Designing a nanobody against bacterial ammonia monooxygenase

This site on ammonia monooxygenase poses a mixed chemical problem. Its strands expose backbone groups that need hydrogen-bond partners once water is displaced, while nearby aromatic, aliphatic and charged side chains each call for a different kind of neighbour.

Target sequence, possibly one domain of the protein: MTRLLSAVLADYGPGMVAFWCPGCQSNHPIRVGPEGHGASWGYNGNPDKPTFTPSVLIRTGHHIPSQAGKRCWCDANRERVEQGKEPHHFTCDVCHSFVTDGRIQFLSDCTHALAGQTVDLPEWPK

Starting nanobody: EVQLVESGGGLVQPGGSLRLSCAASGFTLRFYYSSWVRQAPGKGLEWIGEIKTDGRTNYNPSLKSLVTISRDNSKNTLYLQMNSLRAEDTATYYCTAYYPFRPPGEEPEYYWGQGTTVTVSS

In silico complex, binder last:
Amino acid sequence: MTRLLSAVLADYGPGMVAFWCPGCQSNHPIRVGPEGHGASWGYNGNPDKPTFTPSVLIRTGHHIPSQAGKRCWCDANRERVEQGKEPHHFTCDVCHSFVTDGRIQFLSDCTHALAGQTVDLPEWPK
Amino acid sequence: EVQLVESGGGLVQPGGSLRLSCAASGFTLRFYYSSWVRQAPGKGLEWIGEIKTDGRTNYNPSLKSLVTISRDNSKNTLYLQMNSLRAEDTATYYCTAYYPFRPPGEEPEYYWGQGTTVTVSS
């Protein structure tokens, strides 16, 4: 059950909040405190008009575990095609955004339909 | 200490079913994209599918009718249900967890289990 801090921001427990990304049509859990592992974002503390710093980059899809950050399954598909084999069917998605005062600005490298656009963060789907 | 530990592998007869488990510790699995990957003896890695932070799943199209990925957030555990097993499904099965959200310039946070072996043989 999603607990909301506001119409646009969910509480995901200590050090974690989430917004609904209209480009990805999905939740985006954002680490904003020292609890847990890995990188965290600066957060202005305003759940009605959140700002996260720096930008939020998502590169999703398919990854070869031993090659994290280096290769993805799309690279492996290219090699399969070069060898005359049938490629695996999947895609590599990118979502790169700035979230400022409750608006989300998508950079042009996004692979979804809202690339290059700035929109208000939507209310969480019911 | 971050860990992914697979279990539930073993010997199974052709046509059988098997459920693999992947227990996560040291982090909260529901904030991560999680996947299953397998490697048959002498073969490269094969992606089976994933479950995203919102619970949506994607599968390798060649395996889609045979596998189901699920996650139990209360147990911090990922599952792989496999049905109608064949000899070519003999492999080591790995689970992974990947936090796909990062500041630019940061390396992705990615964890890999030790694997569990499934042998399909009559």
């Amino acid at each position: 059950m999603t607990r909301l801090l506001s119409a646009v921001l969910a509480d995901y427990g200590p050090g974690m909040v989430a917004f609904w990304c209209p480009g990805c049509q999905s939740n985006h859990p954002i680490r904003v405190g020292p609890e847990g592992h890995g990188a965290s974002w600066g957060y202005n503390g305003n759940p009605d008009k959140p700002t996260f710093t720096p930008s939020v980059l998502i590169r999703t899809g398919h990854h070869i575990p031993s090659q994290a950050g280096k290769r993805c399954w799309c690279d492996a598909n290219r090699e399969r095609v070069e060898q005359g084999k049938e490629p695996h069917h999947f895609t590599c998605d990118v979502c790169h955004s700035f979230v400022t005062d409750g608006r989300i600005q998508f950079l042009s490298d996004c692979t979804h339909a809202l690339a290059g656009q700035t929109v208000d963060l939507p209310e969480w789907p019911k | 200490e971050v860990q992914l530990v697979e279990s539930g592998g073993g010997l199974v007869q052709p046509g059988g079913s098997l459920r693999l488990s992947c227990a996560a510790s040291g982090f909260t699995l529901r904030f991560y994209y999680s996947s299953w990957v397998r490697q048959a003896p002498g073969k490269g890695l094969e992606w089976i599918g994933e479950i995203k932070t919102d619970g949506r799943t994607n599968y390798n199209p060649s395996l889609k009718s045979l596998v189901t990925i699920s996650r139990d957030n209360s147990k911090n555990t990922l599952y792989l249900q496999m049905n109608s097993l064949r000899a070519e499904d003999t492999a080591t099965y790995y689970c992974t967890a990947y936090y796909p959200f990062r500041p630019p310039g940061e390396e992705p946070e990615y964890y890999w289990g030790q694997g569990t072996t499934v042998t399909v043989s009559s």

All structures and effects on binding here are computed, not measured. Numbering runs sequentially along each chain, not by an antibody scheme, and residues are the binder's unless labelled as target. Each trial modifies the baseline, the best design so far.

Initially, the binder's CDR3 loop lies along the target's strands, with CDR1 and CDR2 alongside, while its framework meets target P65, W73, H89 and F90.

Trial 1. F27Y+Y32F+Y99R+P104A has an unfavorable predicted effect on binding. In the baseline, Y99 hydrogen-bonds to the backbone of target P29 and R31, Y32 bonds to target R31, and P104 rests on target S55. The variant has no reliable modelled placement. Putting arginine beside target R31 may cause repulsion, but the replacements cannot be judged separately.

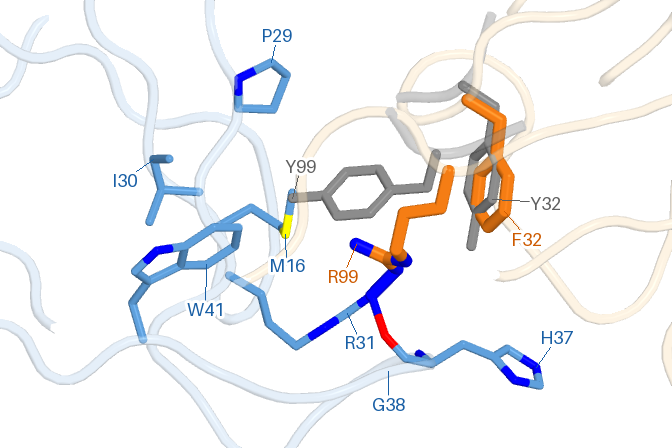
Y99R+Y32F near target P29, R31 and W41, with old side chains gray, new ones orange and target residues blue. Only one of the repeated predictions is pictured each time, with dashes for its possible hydrogen bonds; the description keeps to bonds found in a majority of the models.

Trial 2. Relative to the baseline, Y98E+F101Y is predicted to bind better. Y101 keeps the phenylalanine's packing against target H28, P29 and I58 and adds a hydrogen bond to the backbone of target N27. F31 also gains contact with target P29. E98 gives up the tyrosine's bond to the backbone of target R59 and only grazes target H63. The new hydroxyl may help, though neither replacement is tested alone. Both are carried forward.

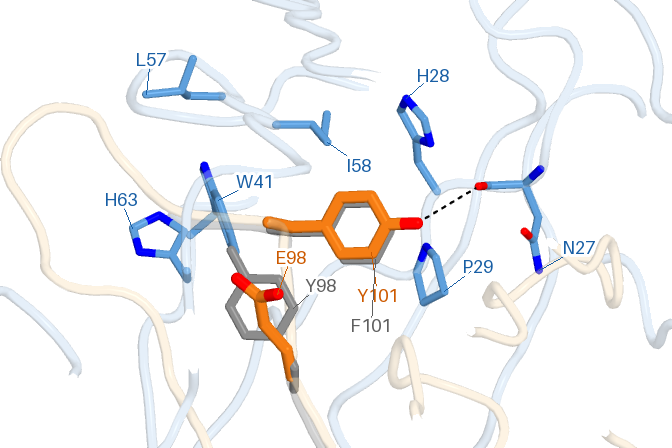
F101Y+Y98E near target N27, H28, P29, I58 and H63.

Trial 3. For E106S+Y110A, the computed consequence for complex formation is essentially nil, and the baseline stays. Alanine gives up the ring's packing on target H63 and P65, and S106 loses a faint contact with target A39. These contacts seem dispensable.

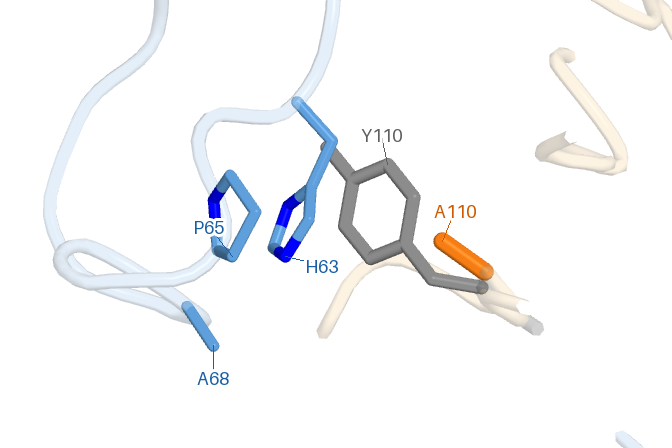
Y110A beside target H63 and P65.

Trial 4. Carrying R56S+Y99W, the modelled complex appears far less stable than the baseline. Tryptophan touches target M16 and P29 but loses the tyrosine's bonds to the target backbone and its packing on target R31 and W41. S56 drops a bond to the backbone of target C24. A larger ring seems a poor substitute for a well-placed hydroxyl.

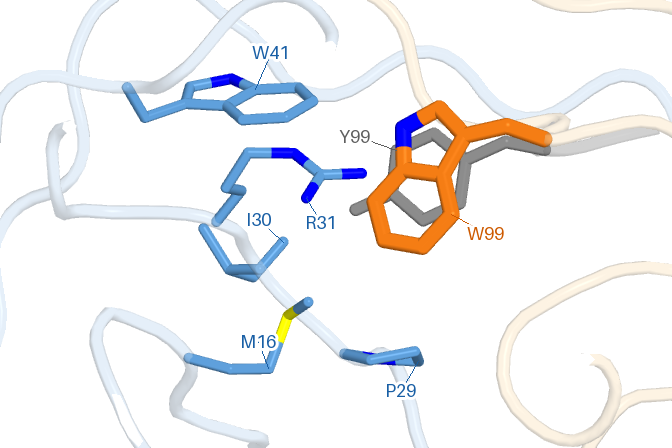
Y99W among target M16, P29, R31 and W41.

Trial 5. Put simply, T53Y+P103L is expected to make the binder hold much less tightly. Leucine keeps the proline's contacts with target A39, W41 and P54. Y53 loses the threonine's bond to target N27 and packing on target P29, and neighbouring D54 loses its bond to target S26. Crowding in CDR2 is plausible, as is lost rigidity in CDR3.

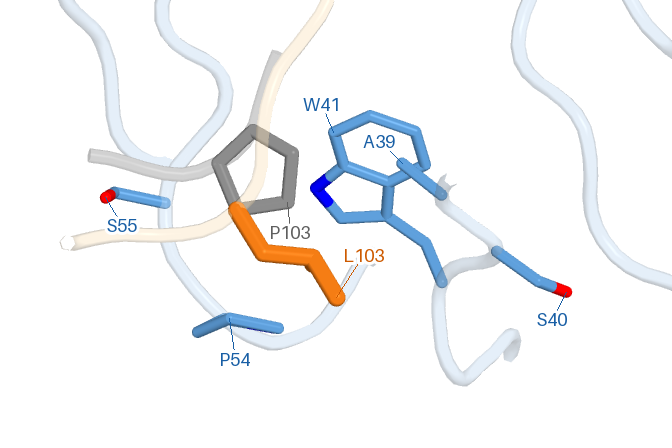
P103L against target A39, W41 and P54.

Trial 6. Y99T+Y110I has a strongly unfavorable predicted effect. Threonine seems too short to reach the tyrosine's partners, and I110 keeps target H63 but loses target P65. The binder shifts, and although Y33 finds new hydrogen bonds, those of Y32, D54 and Y101 disappear.

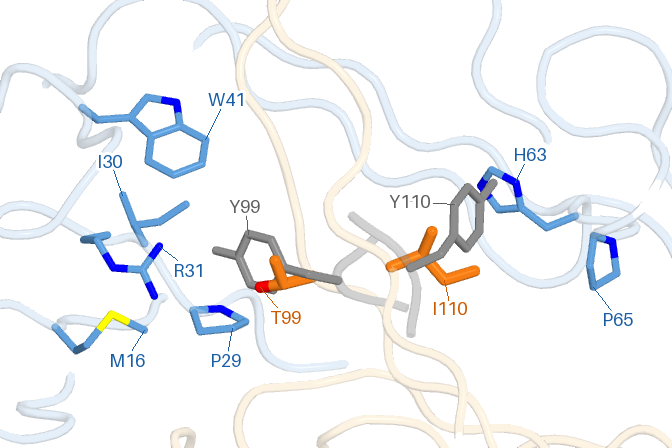
Y99T+Y110I near target P29, R31, W41, H63 and P65.

Trial 7. Compared with the baseline, R30N+D54E+Y99I+Y111F is predicted to bind worse. E54 still bonds to target S26, F111 settles against target H37, and N30 loses only a marginal contact. I99, however, makes no lasting contact, and both the Y32 hydrogen bond and the E109 salt bridge to target R31 vanish. Position 99 is the likeliest cause.

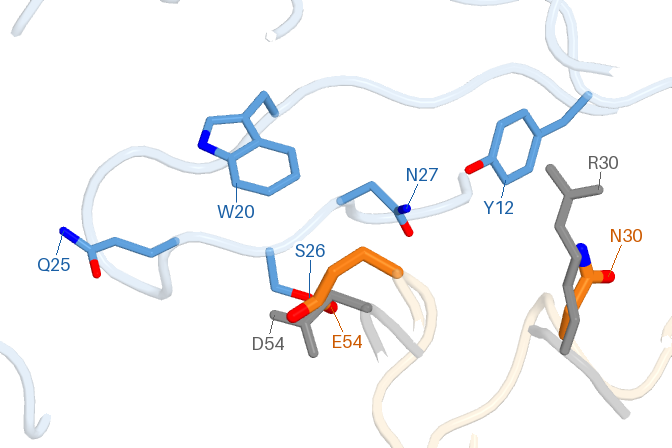
D54E+R30N near target Y12, S26 and N27.

Trial 8. For Y32W+E98K+Y101F+E107N, the computed result is no real difference, so the baseline stands. F101 loses the bond to target N27 but extends its packing to target I30, W41 and V56. W32 trades its bond to target R31 for contact with target H37, the E109 salt bridge goes, and K98 and N107 merely brush the target. Added nonpolar packing may offset the polar losses.

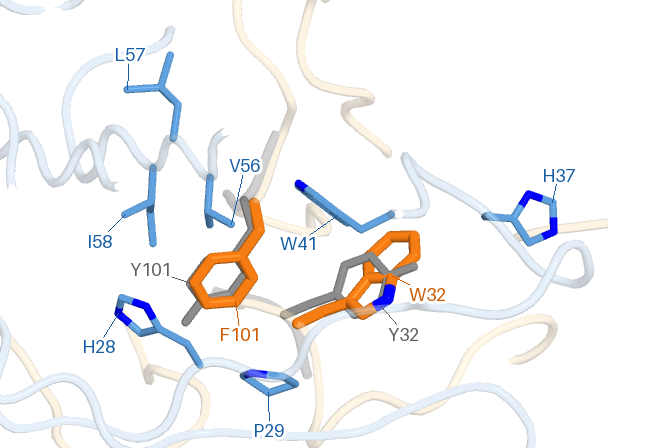
Y101F+Y32W near target H28, P29, H37, W41 and I58.

Trial 9. With D54G+E109Y, the modelled complex appears less stable. Glycine exchanges the aspartate's bond to target S26 for a backbone bond to target N27. Y109 lies against target G38 but has no charge to pair with target R31, which also loses its bond to Y32 and packing with Y99. Either missing carboxylate could be responsible.

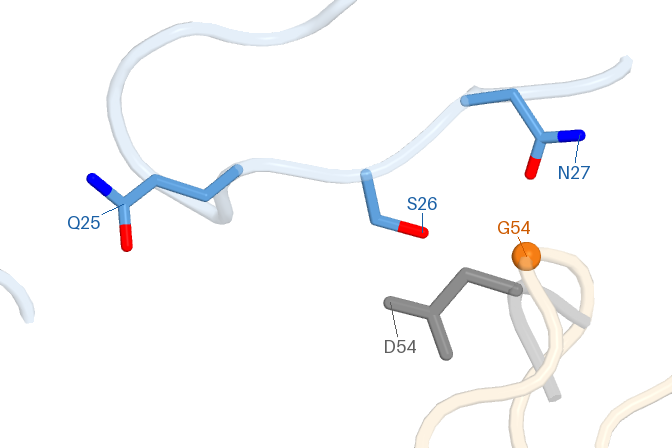
D54G beside target Q25, S26 and N27.

Trial 10. D54S+E109W is expected to loosen the binder's hold. Serine touches target S26 without the aspartate's hydrogen bond, and bonds through its backbone to target N27. W109 finds no steady partner in place of the salt bridge, and Y32 again releases target R31. The same positions change together, so their effects remain entangled.

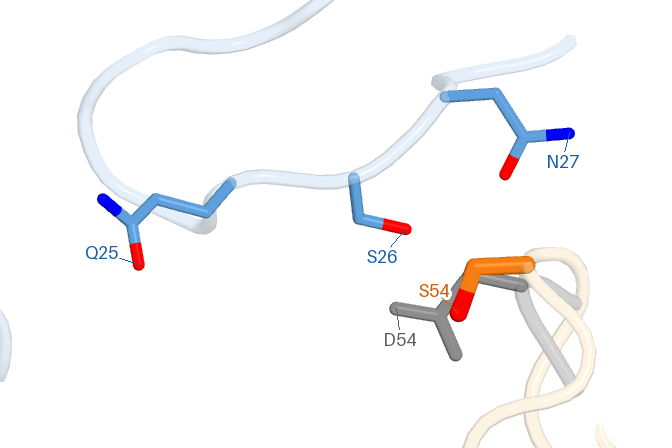
D54S beside target Q25, S26 and N27.

Trial 11. Y99I+E109S is strongly unfavorable for predicted binding. It removes a ring that lies against target R31 and a carboxylate that pairs with the same arginine. No dependable bound arrangement emerges, so damage around that residue is an inference from the old contacts.

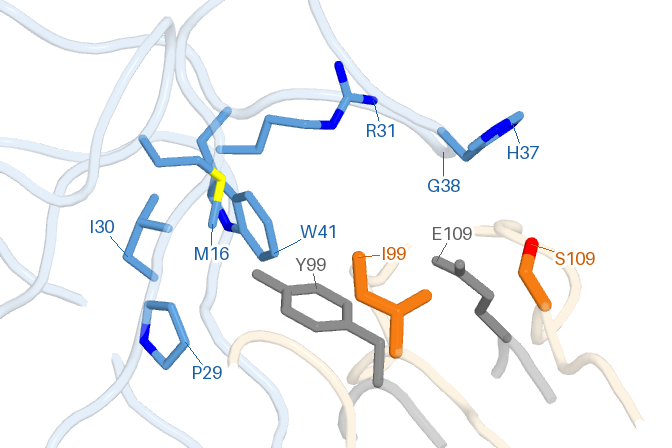
Y99I+E109S near target P29, R31, H37 and W41.

Trial 12. Relative to the baseline, R56N+Y101F is predicted to bind about the same and is not kept. Bonds to the backbone of target C24 and N27 go, while F101 retains the ring's packing and adds target W41 and V56. The hydroxyl at 101 thus looks optional, which cautions against crediting it alone for trial 2.

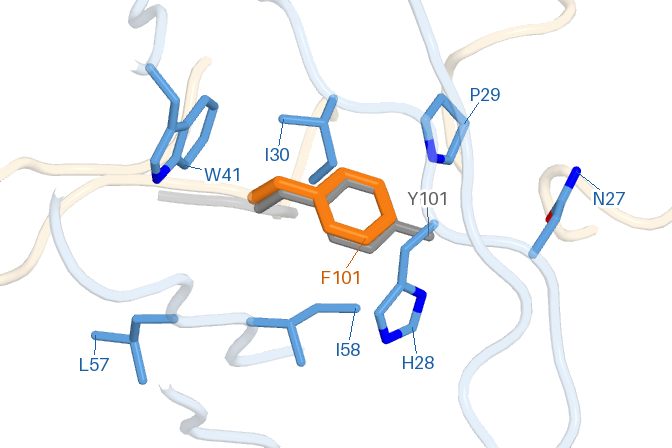
Y101F among target N27, H28, P29, W41 and I58.

Trial 13. For T53S+R56S+R102L+P108N, the computed consequence is a loss in binding. S53 keeps target N27 and P29, L102 keeps the backbone pairing with target L57, and N108 still meets target H63. S56 loses the bond to target C24, but trial 12 tolerates that. Although W47 also leaves target H88, the contacts do not clearly explain this result.

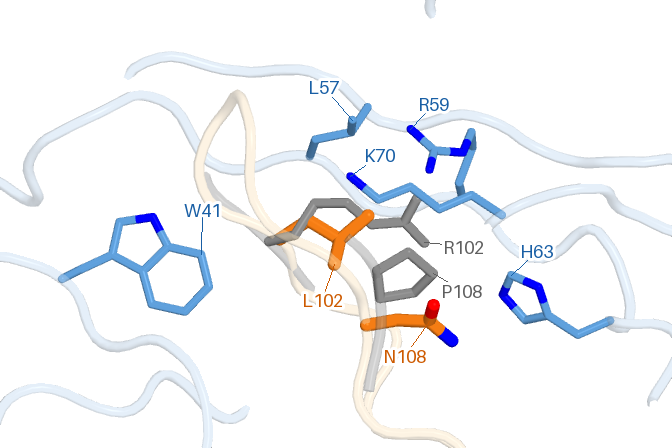
R102L+P108N near target L57, R59 and H63.

Trial 14. Carrying Y99V+Y101F+E109L+Y111S, the complex is predicted to be far less stable, and its geometry is uncertain. F101 is tolerated elsewhere and Y111 hardly meets the target. Suspicion therefore falls on V99 and L109, whose hydrocarbon side chains cannot reproduce the polar contacts around target R31.

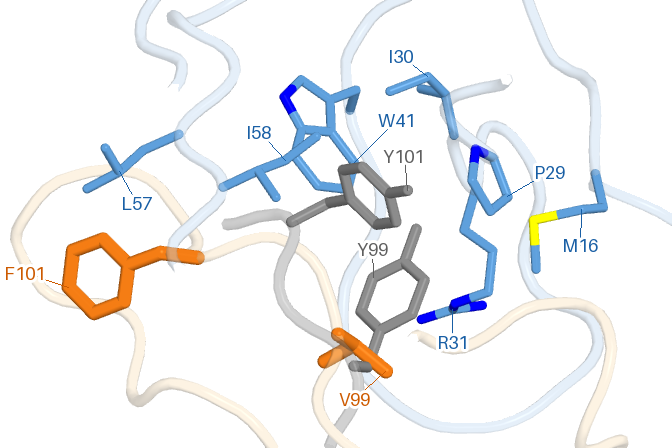
Y101F+Y99V near target P29, R31, W41 and I58.

Trial 15. T53Y+E106Q+Y110F+Y111N is expected to make the binder stick less tightly. F110 preserves packing on target H63 and P65, and positions 106 and 111 have little contact to lose. Y53 touches target P29, but the CDR2 bonds to target N27 and S26 disappear as in trial 5, again suggesting that tyrosine fits poorly here.

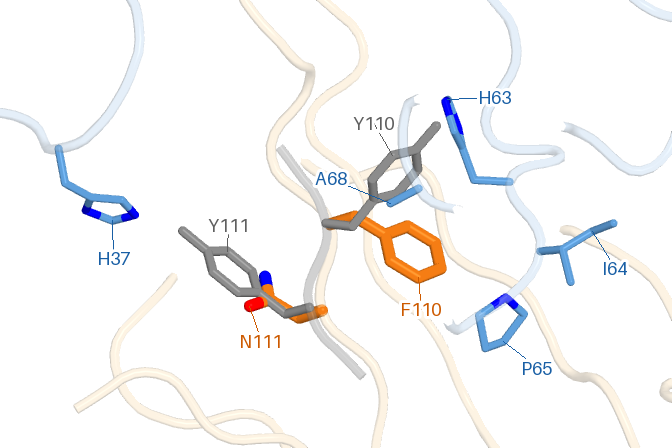
Y110F+Y111N near target H37, H63 and P65.

Trial 16. R56N+Y99F+R102T+E109Y has a strongly unfavorable computed effect on binding. Phenylalanine keeps the ring at 99 but has no hydroxyl to offer the target backbone, and Y109 removes the charge facing target R31. These losses may explain the outcome, but the variant cannot be placed reliably enough to check.

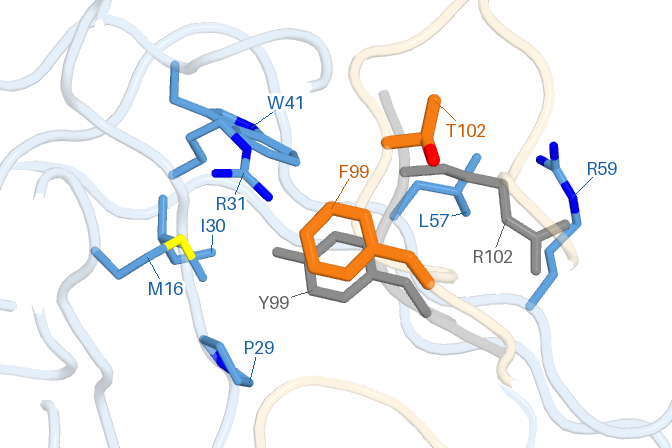
R102T+Y99F near target P29, R31, W41 and L57.

Trial 17. Against the baseline, T53H+P108Q+Y110A+Y111K is predicted to bind worse. H53 still meets target P29 and bonds to the backbone of target N27. Q108 and A110 give up packing on target H63, K111 makes no steady contact, and Y32 and E109 release target R31. Since trial 3 tolerates Y110A, the combined replacements around E109 may be unsettling the loop.

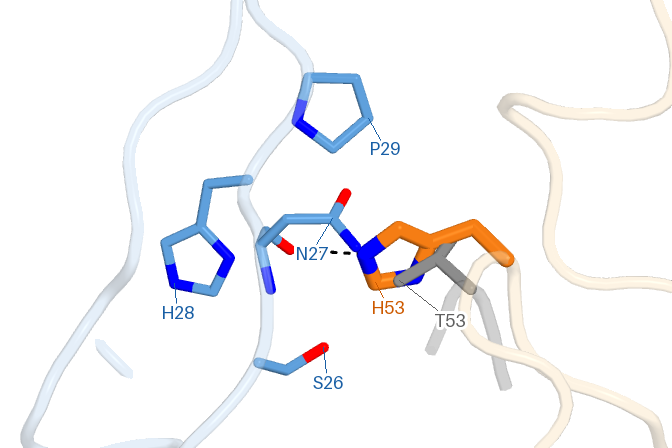
T53H beside target S26, N27 and P29.

Trial 18. For P100V+R102S+P104K+P108D, the computed consequence is a large gain in binding. Valine packs against target I58 and T60, where proline only skims the strand. S102 keeps the backbone pairing with target L57 while removing a positive charge near target R59. D108 retains contact with target H63, which gains a hydrogen bond from E98. K104 loses the proline's packing on target S55, and Y101 loses its bond to target N27. Better packing, less repulsion and a loop freed of several prolines may all contribute, but none is isolated. This becomes the baseline.

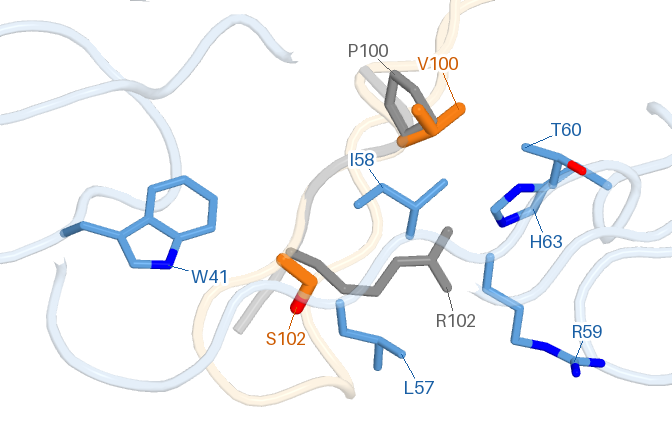
R102S+P100V along target L57, I58, R59 and T60.

The best design overall carries Y98E+P100V+F101Y+R102S+P104K+P108D and is predicted to bind far better than the start.

Final sequence: EVQLVESGGGLVQPGGSLRLSCAASGFTLRFYYSSWVRQAPGKGLEWIGEIKTDGRTNYNPSLKSLVTISRDNSKNTLYLQMNSLRAEDTATYYCTAEYVYSPKGEEDEYYWGQGTTVTVSS

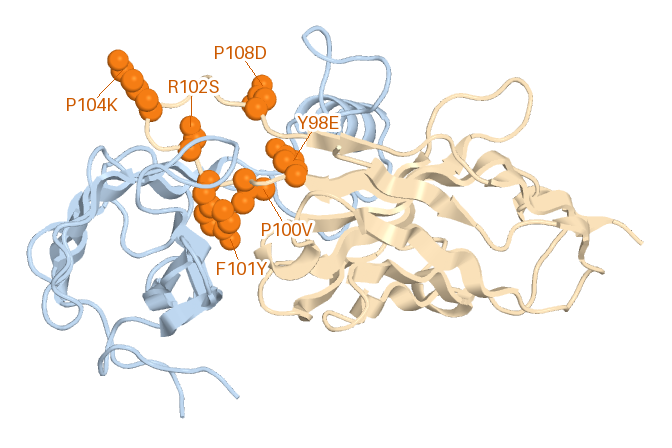
The whole final complex, with the target pale blue, the binder pale orange and side chains that differ from the start as orange spheres.

Against this target, the predictions favor a CDR3 that combines bonds to the target backbone with close packing. The strongest pattern is tyrosine at 99, bonding to target P29 and R31 and lying against target W41. Every design that replaces it fares worse, though each also carries other replacements. Position 101 suits an aromatic ring, tyrosine or phenylalanine, against target H28, P29 and I58. The best combination places nonpolar valine at 100 and small, neutral serine at 102, and keeps P103 against target W41.

Around this core, the predictions favor keeping T53 and D54 for hydrogen bonds to target N27 and S26, and acidic E109 opposite target R31, although trial 8 suggests that losing the salt bridge can be offset. F31 and framework residues V37, L45, W47 and W112 supply nonpolar contacts that are never varied, while positions 56, 106 and 110 tolerate some change. The predictions argue against removing the ring or hydroxyl at 99, adding bulk at 53, and stripping the acids from 54 and 109 together.